The target is a DUF7054 domain-containing protein from Arachis.

Target sequence: MGGSVSSPGGSLKKSECGVGPTKMLLKVTVENSLGAIQVLMRPEDTVADLIKAVLSIYAYEKRRPPLKDTPPHSYDLHYSPFTLQSLNPNDKLKNLGSRNFFLCSRPPTF

Starting minibinder sequence: SALVSIHMIRPRLRYIRNVLEKFENSDDEEDQELVRRARRFRRKLLKYFKKNKSKYDPKEVKKAKKLFRKL

A model of the two together, with the target as the first chain:
Amino acid sequence: MGGSVSSPGGSLKKSECGVGPTKMLLKVTVENSLGAIQVLMRPEDTVADLIKAVLSIYAYEKRRPPLKDTPPHSYDLHYSPFTLQSLNPNDKLKNLGSRNFFLCSRPPTF
Amino acid sequence: SALVSIHMIRPRLRYIRNVLEKFENSDDEEDQELVRRARRFRRKLLKYFKKNKSKYDPKEVKKAKKLFRKL
Repeated sequence: MGGSVSSPGGSLKKSECGVGPTKMLLKVTVENSLGAIQVLMRPEDTVADLIKAVLSIYAYEKRRPPLKDTPPHSYDLHYSPFTLQSLNPNDKLKNLGSRNFFLCSRPPTF
Repeated sequence: SALVSIHMIRPRLRYIRNVLEKFENSDDEEDQELVRRARRFRRKLLKYFKKNKSKYDPKEVKKAKKLFRKL
């Protein structure tokens, strides 16, 4: 995504007949794997939606090591492997300010 | 204040190990930048772990020490 339009304030980009991007290309690194998964998402999709998509693609592509048989809600998304704070699952992707993320399983609760 | 869970530290250590193993000798500048970031973060994690290790479950401390030694 390389939009160079400076601040056209809330206007829809309707003038581009099939040229402008309607999706965001995101790169998500899954824990225990170095190869990022590239995924197209809508800006209005949530963090939770992205987690589900990434896990589905990881499984479909038979990536190694295989993921544990754990549900999508047991994973957290982070801005990078080098940050510890997780993203809110309900936040919209357009509002995150990044195209690169790290996915790992959530710590167990006792 | 809030203690960072040991279960958040160990996955990062594994990621760092994998980065170093695969890219440490790469001649690609993006790979080397990733290696440098991984090394800086390893130092940050080690400092945090040493400061707080008495607050964690001893079994989990043993696992984390093993990962740190491999780095």

All structures and binding outcomes described here are computational predictions, and none comes from an experiment.

## Mutant 1: R12N

R12, in the binder's first helix, hydrogen-bonds to the target's H78 and to the backbone of P81 and T83, and packs against H78, L84 and F102. In the model, R12N appears unfavorable to binding when placed in the parent, the best design so far. The mutant has no reliable docked position. Asparagine can form hydrogen bonds, but is probably too short to reach arginine's partners.

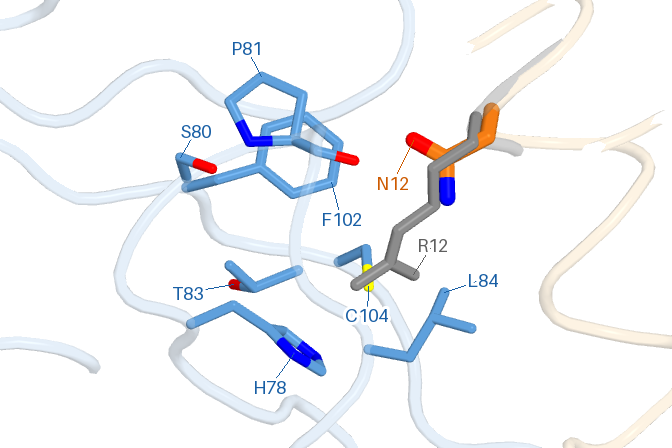
R12N laid onto the parent's pose near target H78, P81 and T83, with the old side chain gray, the new one orange and target residues blue. Only one of the repeated predictions is pictured each time, with dashes for its possible hydrogen bonds; only those that persist from model to model count as bonds in the text.

## Mutant 2: L34D

The binder's L34, in the second helix, rests against the target's F82. The L34D mutant is expected to bind more weakly than the parent. Its placement on the target is uncertain. A likely reason is that aspartate gives up hydrophobic surface and sets a negative charge beside an aromatic ring, a poor substitute for water.

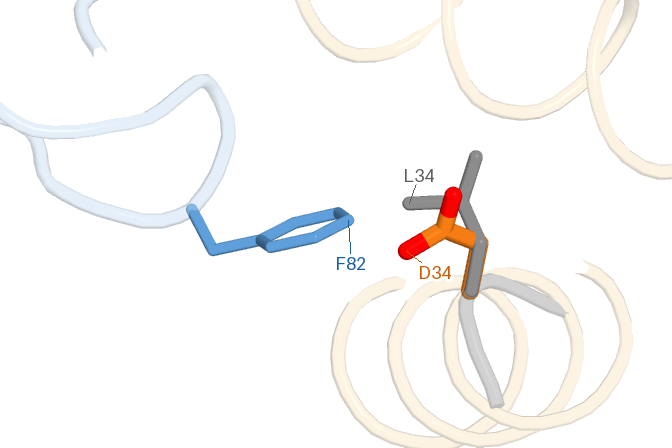
L34D laid onto the parent's pose, with target F82.

## Mutant 3: R12Y

Tyrosine now replaces the binder's R12, which bonds to the target's H78 and the backbone of P81 and T83. For R12Y, predicted binding is lower, and no dependable complex emerges. Since both a small and a large polar replacement fall short, the site probably favors arginine's combination of flexible reach and a tip rich in hydrogen-bond donors.

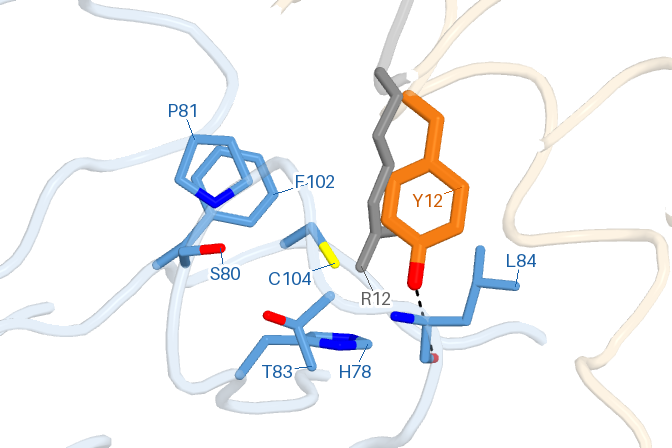
R12Y with target H78, P81, T83, L84 and F102.

## Mutant 4: A38K

A38, in the binder's second helix, presents its methyl group to the target's F82. With A38K, the design likely ranks below the parent as a binder. The model cannot dock it with confidence. Alanine lets a helix lie close to its partner, and a long, charged lysine may not fit the same space.

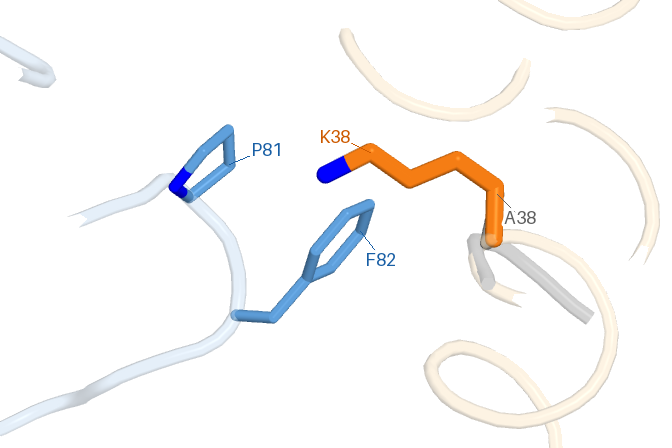
A38K laid onto the parent's pose, with target P81 and F82.

## Mutant 5: F41I

One turn farther along, the binder's F41 lies against the target's F82 and L84. F41I is predicted to render the binder less potent, and leaves its pose unresolved. Hydrophobicity alone seems insufficient here: isoleucine is shorter and branches near the backbone, so it may not cover both target residues as a flat ring does.

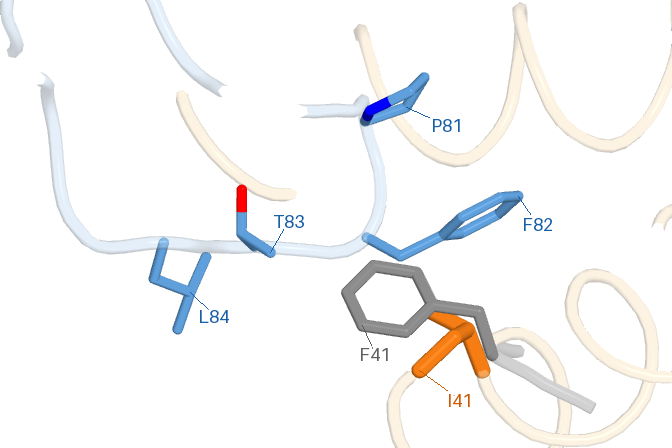
F41I with target P81, F82, T83 and L84.

## Mutant 6: V19L

V19, in the binder's first helix, only grazes the target's L34. It seems from the prediction that V19L is inconsequential for binding. The mutant's docked position is uncertain, so its contacts cannot explain the result. The parent is retained.

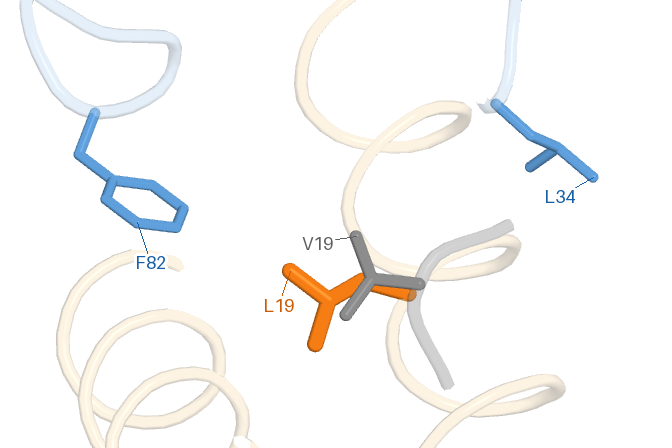
V19L with target L34 and F82.

## Mutant 7: N18L

The neighboring binder residue, N18, packs against the target's L34. The N18L mutant is expected to bind more strongly than the parent. Leucine keeps that contact and extends along the target loop to N32 and S33. Its nonpolar side chain probably covers the loop at less cost than an amide that must shed water, and it also suits a helix better. N18L is carried forward.

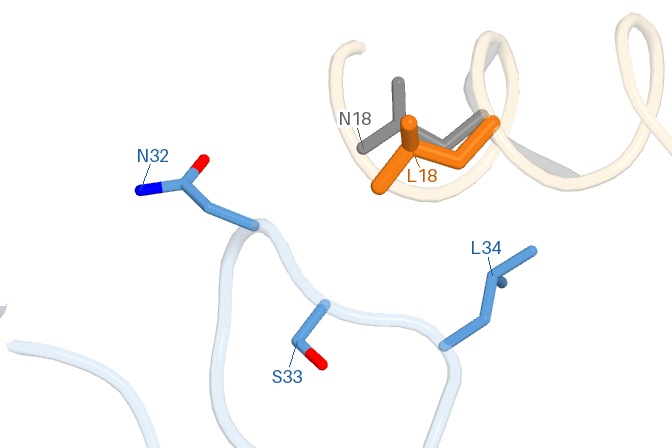
N18L with target N32, S33 and L34.

## Mutant 8: Y15N

Y15, in the binder's first helix, spans two target loops, touching L34 in one and P81 and F82 in the other. For Y15N, computed binding is much lower, with no trustworthy pose. Aromatic rings pack well against proline and other nonpolar side chains, and the small asparagine probably leaves a gap between these loops.

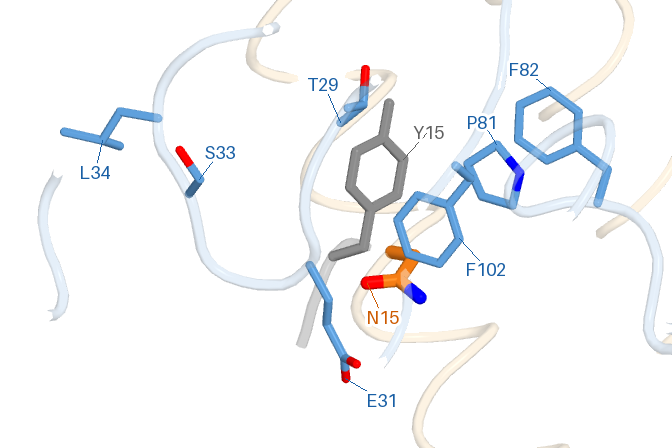
Y15N with nearby target residues including L34, P81, F82 and F102.

## Mutant 9: L71T

L71, the binder's last residue, lies in a loop and makes no lasting contact with the target. With L71T, the design is predicted to rank above the parent as a binder. Threonine makes no lasting contact either, so the interface offers no explanation. A more polar end may suit the binder itself, though that is conjecture. L71T joins N18L in the parent.

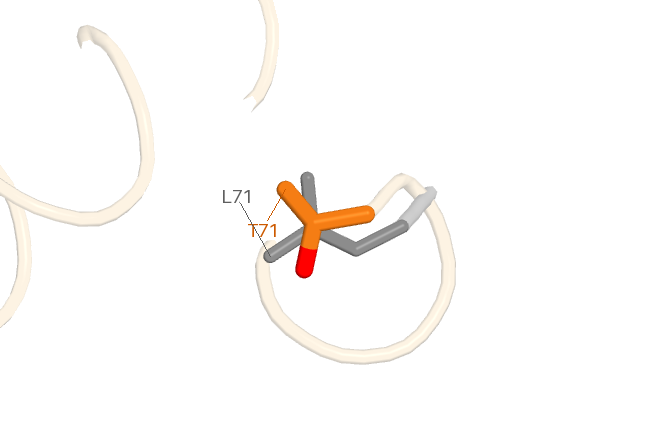
L71T, with no target residue near enough to be drawn.

## Mutant 10: A38Y

Tyrosine replaces the binder's A38, which sits against the target's F82. A38Y renders the binder far less potent in the prediction, and no convincing complex is found. Although aromatic rings often pair well, there is probably no room for another here. Like lysine, tyrosine may hold the second helix away from F82.

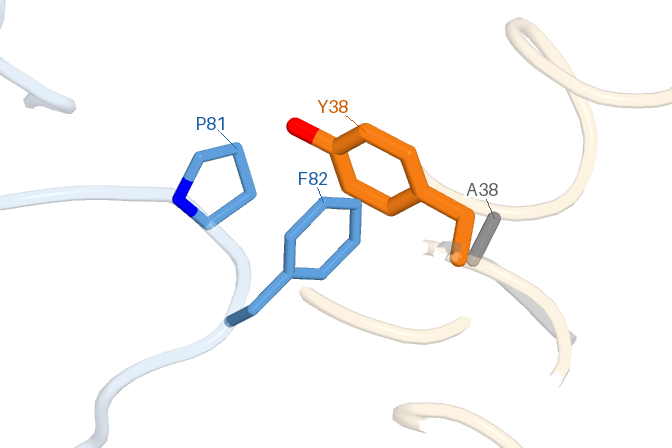
A38Y laid onto the parent's pose, with target P81 and F82.

## Mutant 11: K55R

K55, in the binder's second helix, has no persistent target contact. K55R appears inconsequential for predicted binding. Arginine also stays clear of the target and preserves the positive charge, which may explain the tolerance. A contact between the binder's Y15 and the target's T29 disappears without evident cost. The parent keeps K55.

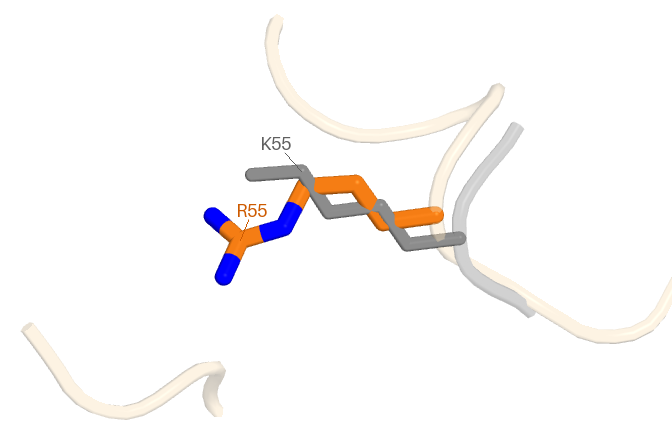
K55R, with no target residue within drawing range.

## Mutant 12: A38P

Proline is next to replace the binder's A38 beside the target's F82. The A38P mutant is expected to bind more weakly than the parent. Proline still touches F82, but the binder's L34, one turn earlier, no longer does. Lacking a backbone amide hydrogen, proline may distort the helix. Position 38 thus seems to need a residue that is both small and comfortable in a helix.

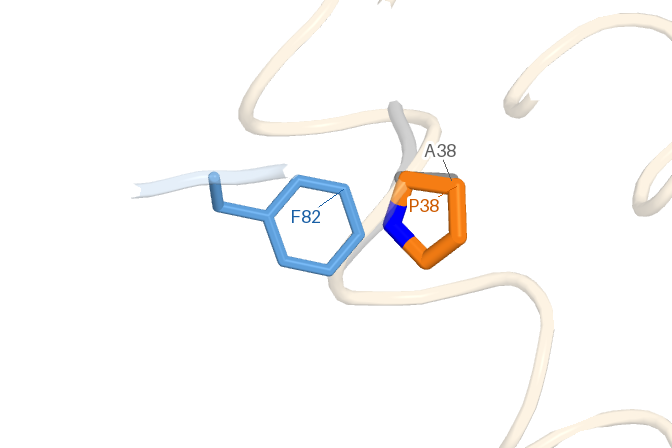
A38P with target F82.

## Mutant 13: K50E

K50, also in the binder's second helix, does not regularly touch the target. For K50E, predicted binding holds steady. Glutamate likewise forms no stable contact, and the position is probably too remote for a charge reversal to matter. The change is not kept.

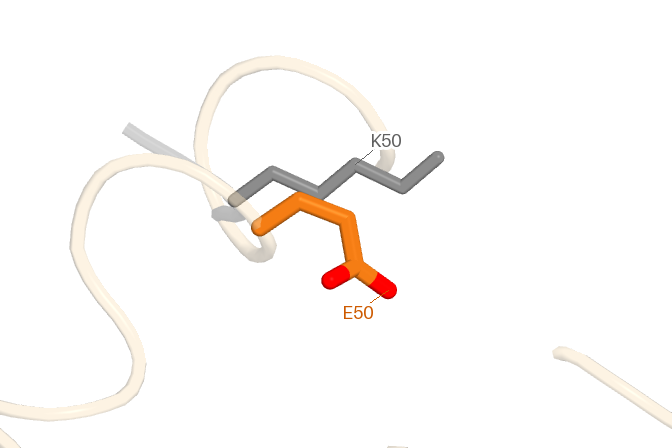
K50E, with no target residue close enough to show.

## Mutant 14: L18E

The binder's L18 covers the target's N32, S33 and L34. With L18E, the design likely ranks below the parent as a binder. Glutamate retains only the contact with L34, the same footprint that asparagine had. Its carboxylate probably prefers water to lying along this uncharged stretch of loop.

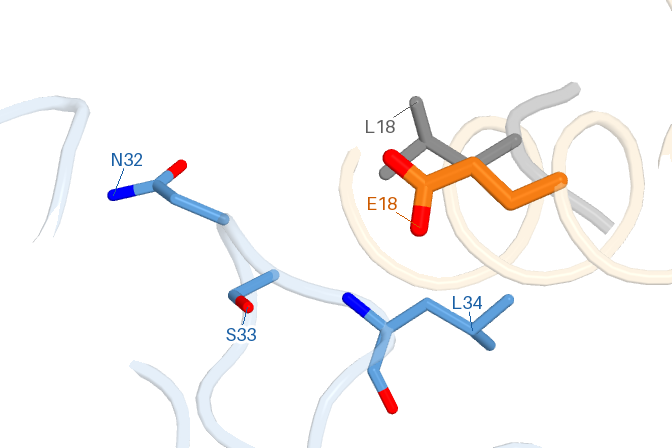
L18E with target N32, S33 and L34.

## Mutant 15: L18R

The opposite charge now replaces the binder's L18 against the target's N32, S33 and L34. L18R is predicted to make the binder less potent. Arginine reaches N32 and L34 but misses S33, and the binder's Y15 loses the target's T29. Asparagine, glutamate and arginine all trail leucine, suggesting that nonpolar packing matters more here than either charge.

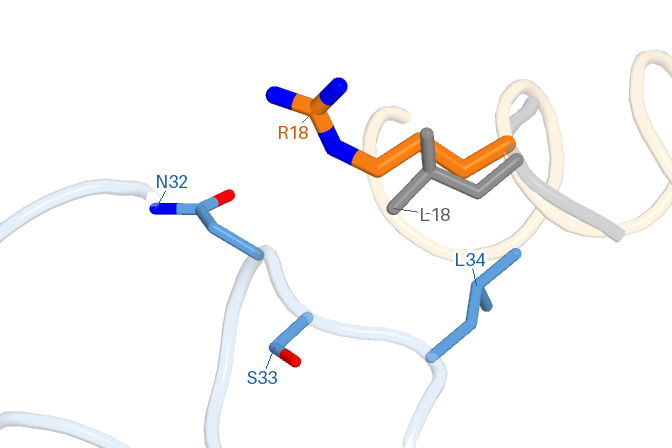
L18R with target N32, S33 and L34.

## Mutant 16: H7I

H7, early in the binder's first helix, packs against the target's P107 and P108. It seems that H7I is unfavorable to modelled binding. Isoleucine holds on to P107 alone, and the binder's M8 loses contact with the target's L84. The flat histidine ring may fit the prolines better than a branched side chain, helping to seat this end of the helix.

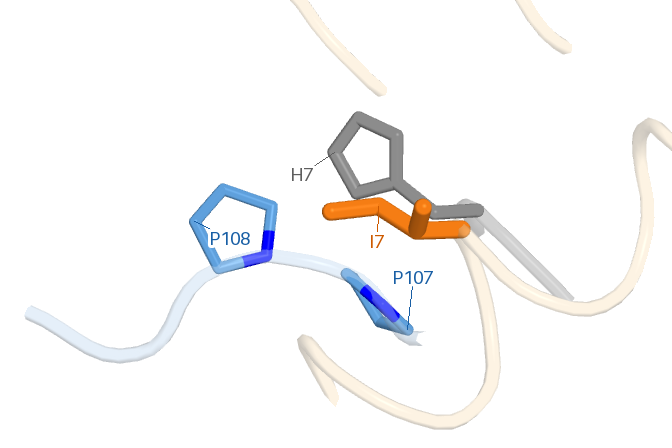
H7I with target P107 and P108.

## Mutant 17: V19L

The binder's V19 still only brushes the target's L34, and V19L is now made in a parent carrying N18L and L71T. The mutant is expected to bind more weakly than this parent. Leucine makes only glancing contact with the target's L34 and F82. Meanwhile the binder's R12 loses its hydrogen bond to the target's P81 backbone, and L18 leaves the target's S33. The extra bulk may shift the helix. Since the same change was neutral earlier, its effect appears to depend on the surrounding sequence.

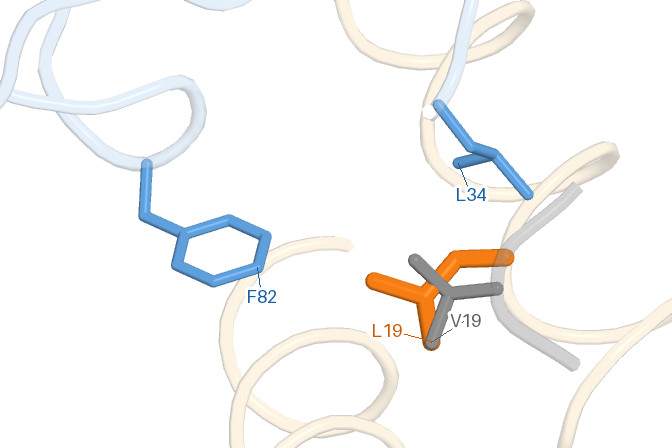
V19L with target L34 and F82.

## Mutant 18: P11I

P11, in the binder's first helix, has only a faint contact with the target's E31. For P11I, predicted binding is much higher. Isoleucine packs against E31 and the strand residues F102 and C104. The binder's R12 gains packing against the target's P81, while M8 loses the target's L84 and Y15 loses its T29. Isoleucine probably fills an underused, largely nonpolar patch, and removing proline may also steady the helix. P11I is carried forward.

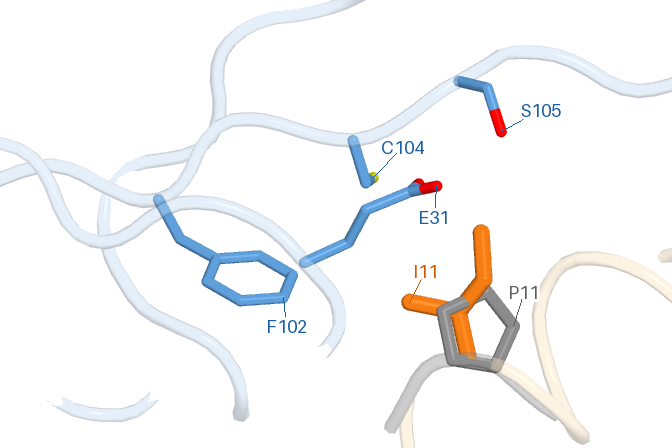
P11I with target E31, F102, C104 and S105.

## Mutant 19: I11F

The binder's I11 is seated against the target's E31, F102 and C104. With I11F, the design is predicted to rank far below the parent as a binder. Phenylalanine loses those contacts and merely skims the target's S105. The binder's H7 also loses its packing on S105 and its hydrogen bonds to that residue's side chain and backbone. The ring is probably too large for the space isoleucine fills, and displaces the start of the helix.

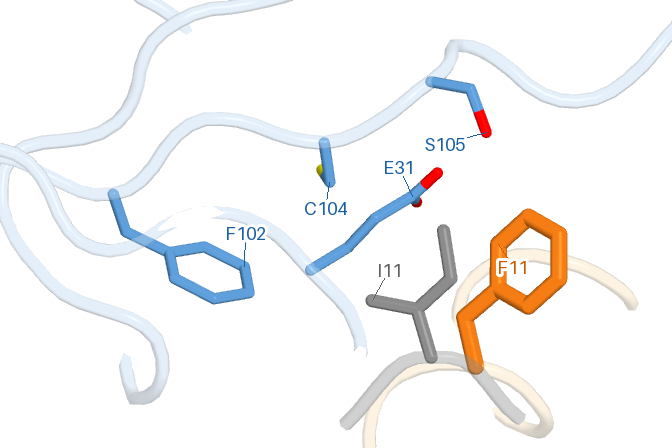
I11F with target E31, F102, C104 and S105.

## What the target favors

The best design carries N18L, L71T and P11I. It is predicted to bind far better than the starting design, with a confidently modelled interface.

Final sequence: SALVSIHMIRIRLRYIRLVLEKFENSDDEEDQELVRRARRFRRKLLKYFKKNKSKYDPKEVKKAKKLFRKT

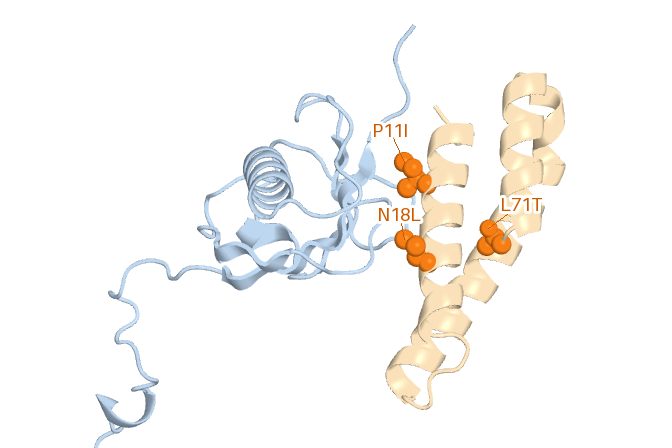
The final complex, with the target pale blue, the binder pale orange and the side chains that differ from the start as orange spheres.

On the binder's first helix, the predictions favor nonpolar side chains of matched size around a polar anchor. Position 11 suits isoleucine against the target's E31, F102 and C104, position 15 a large ring across its L34, P81 and F82, and position 18 leucine along its N32 to L34. The anchor is R12, bonded to the target's H78 and the backbone of P81 and T83. H7 is also worth keeping, and in the final model bonds to the target's S105 and the backbone of R106.

On the second helix, the predictions favor enclosing the target's F82 with leucine at 34, a small alanine at 38 and phenylalanine at 41. Away from the interface, positions 50 and 55 tolerate the changes tried, and threonine is preferred at 71 for reasons the contacts do not reveal.

The predictions disfavor charges at binder positions 18, 34 and 38, proline at 11 or 38, and smaller replacements for Y15 or F41. They also disfavor too much bulk, most sharply an aromatic ring at 11 or 38, and give no reason to enlarge V19.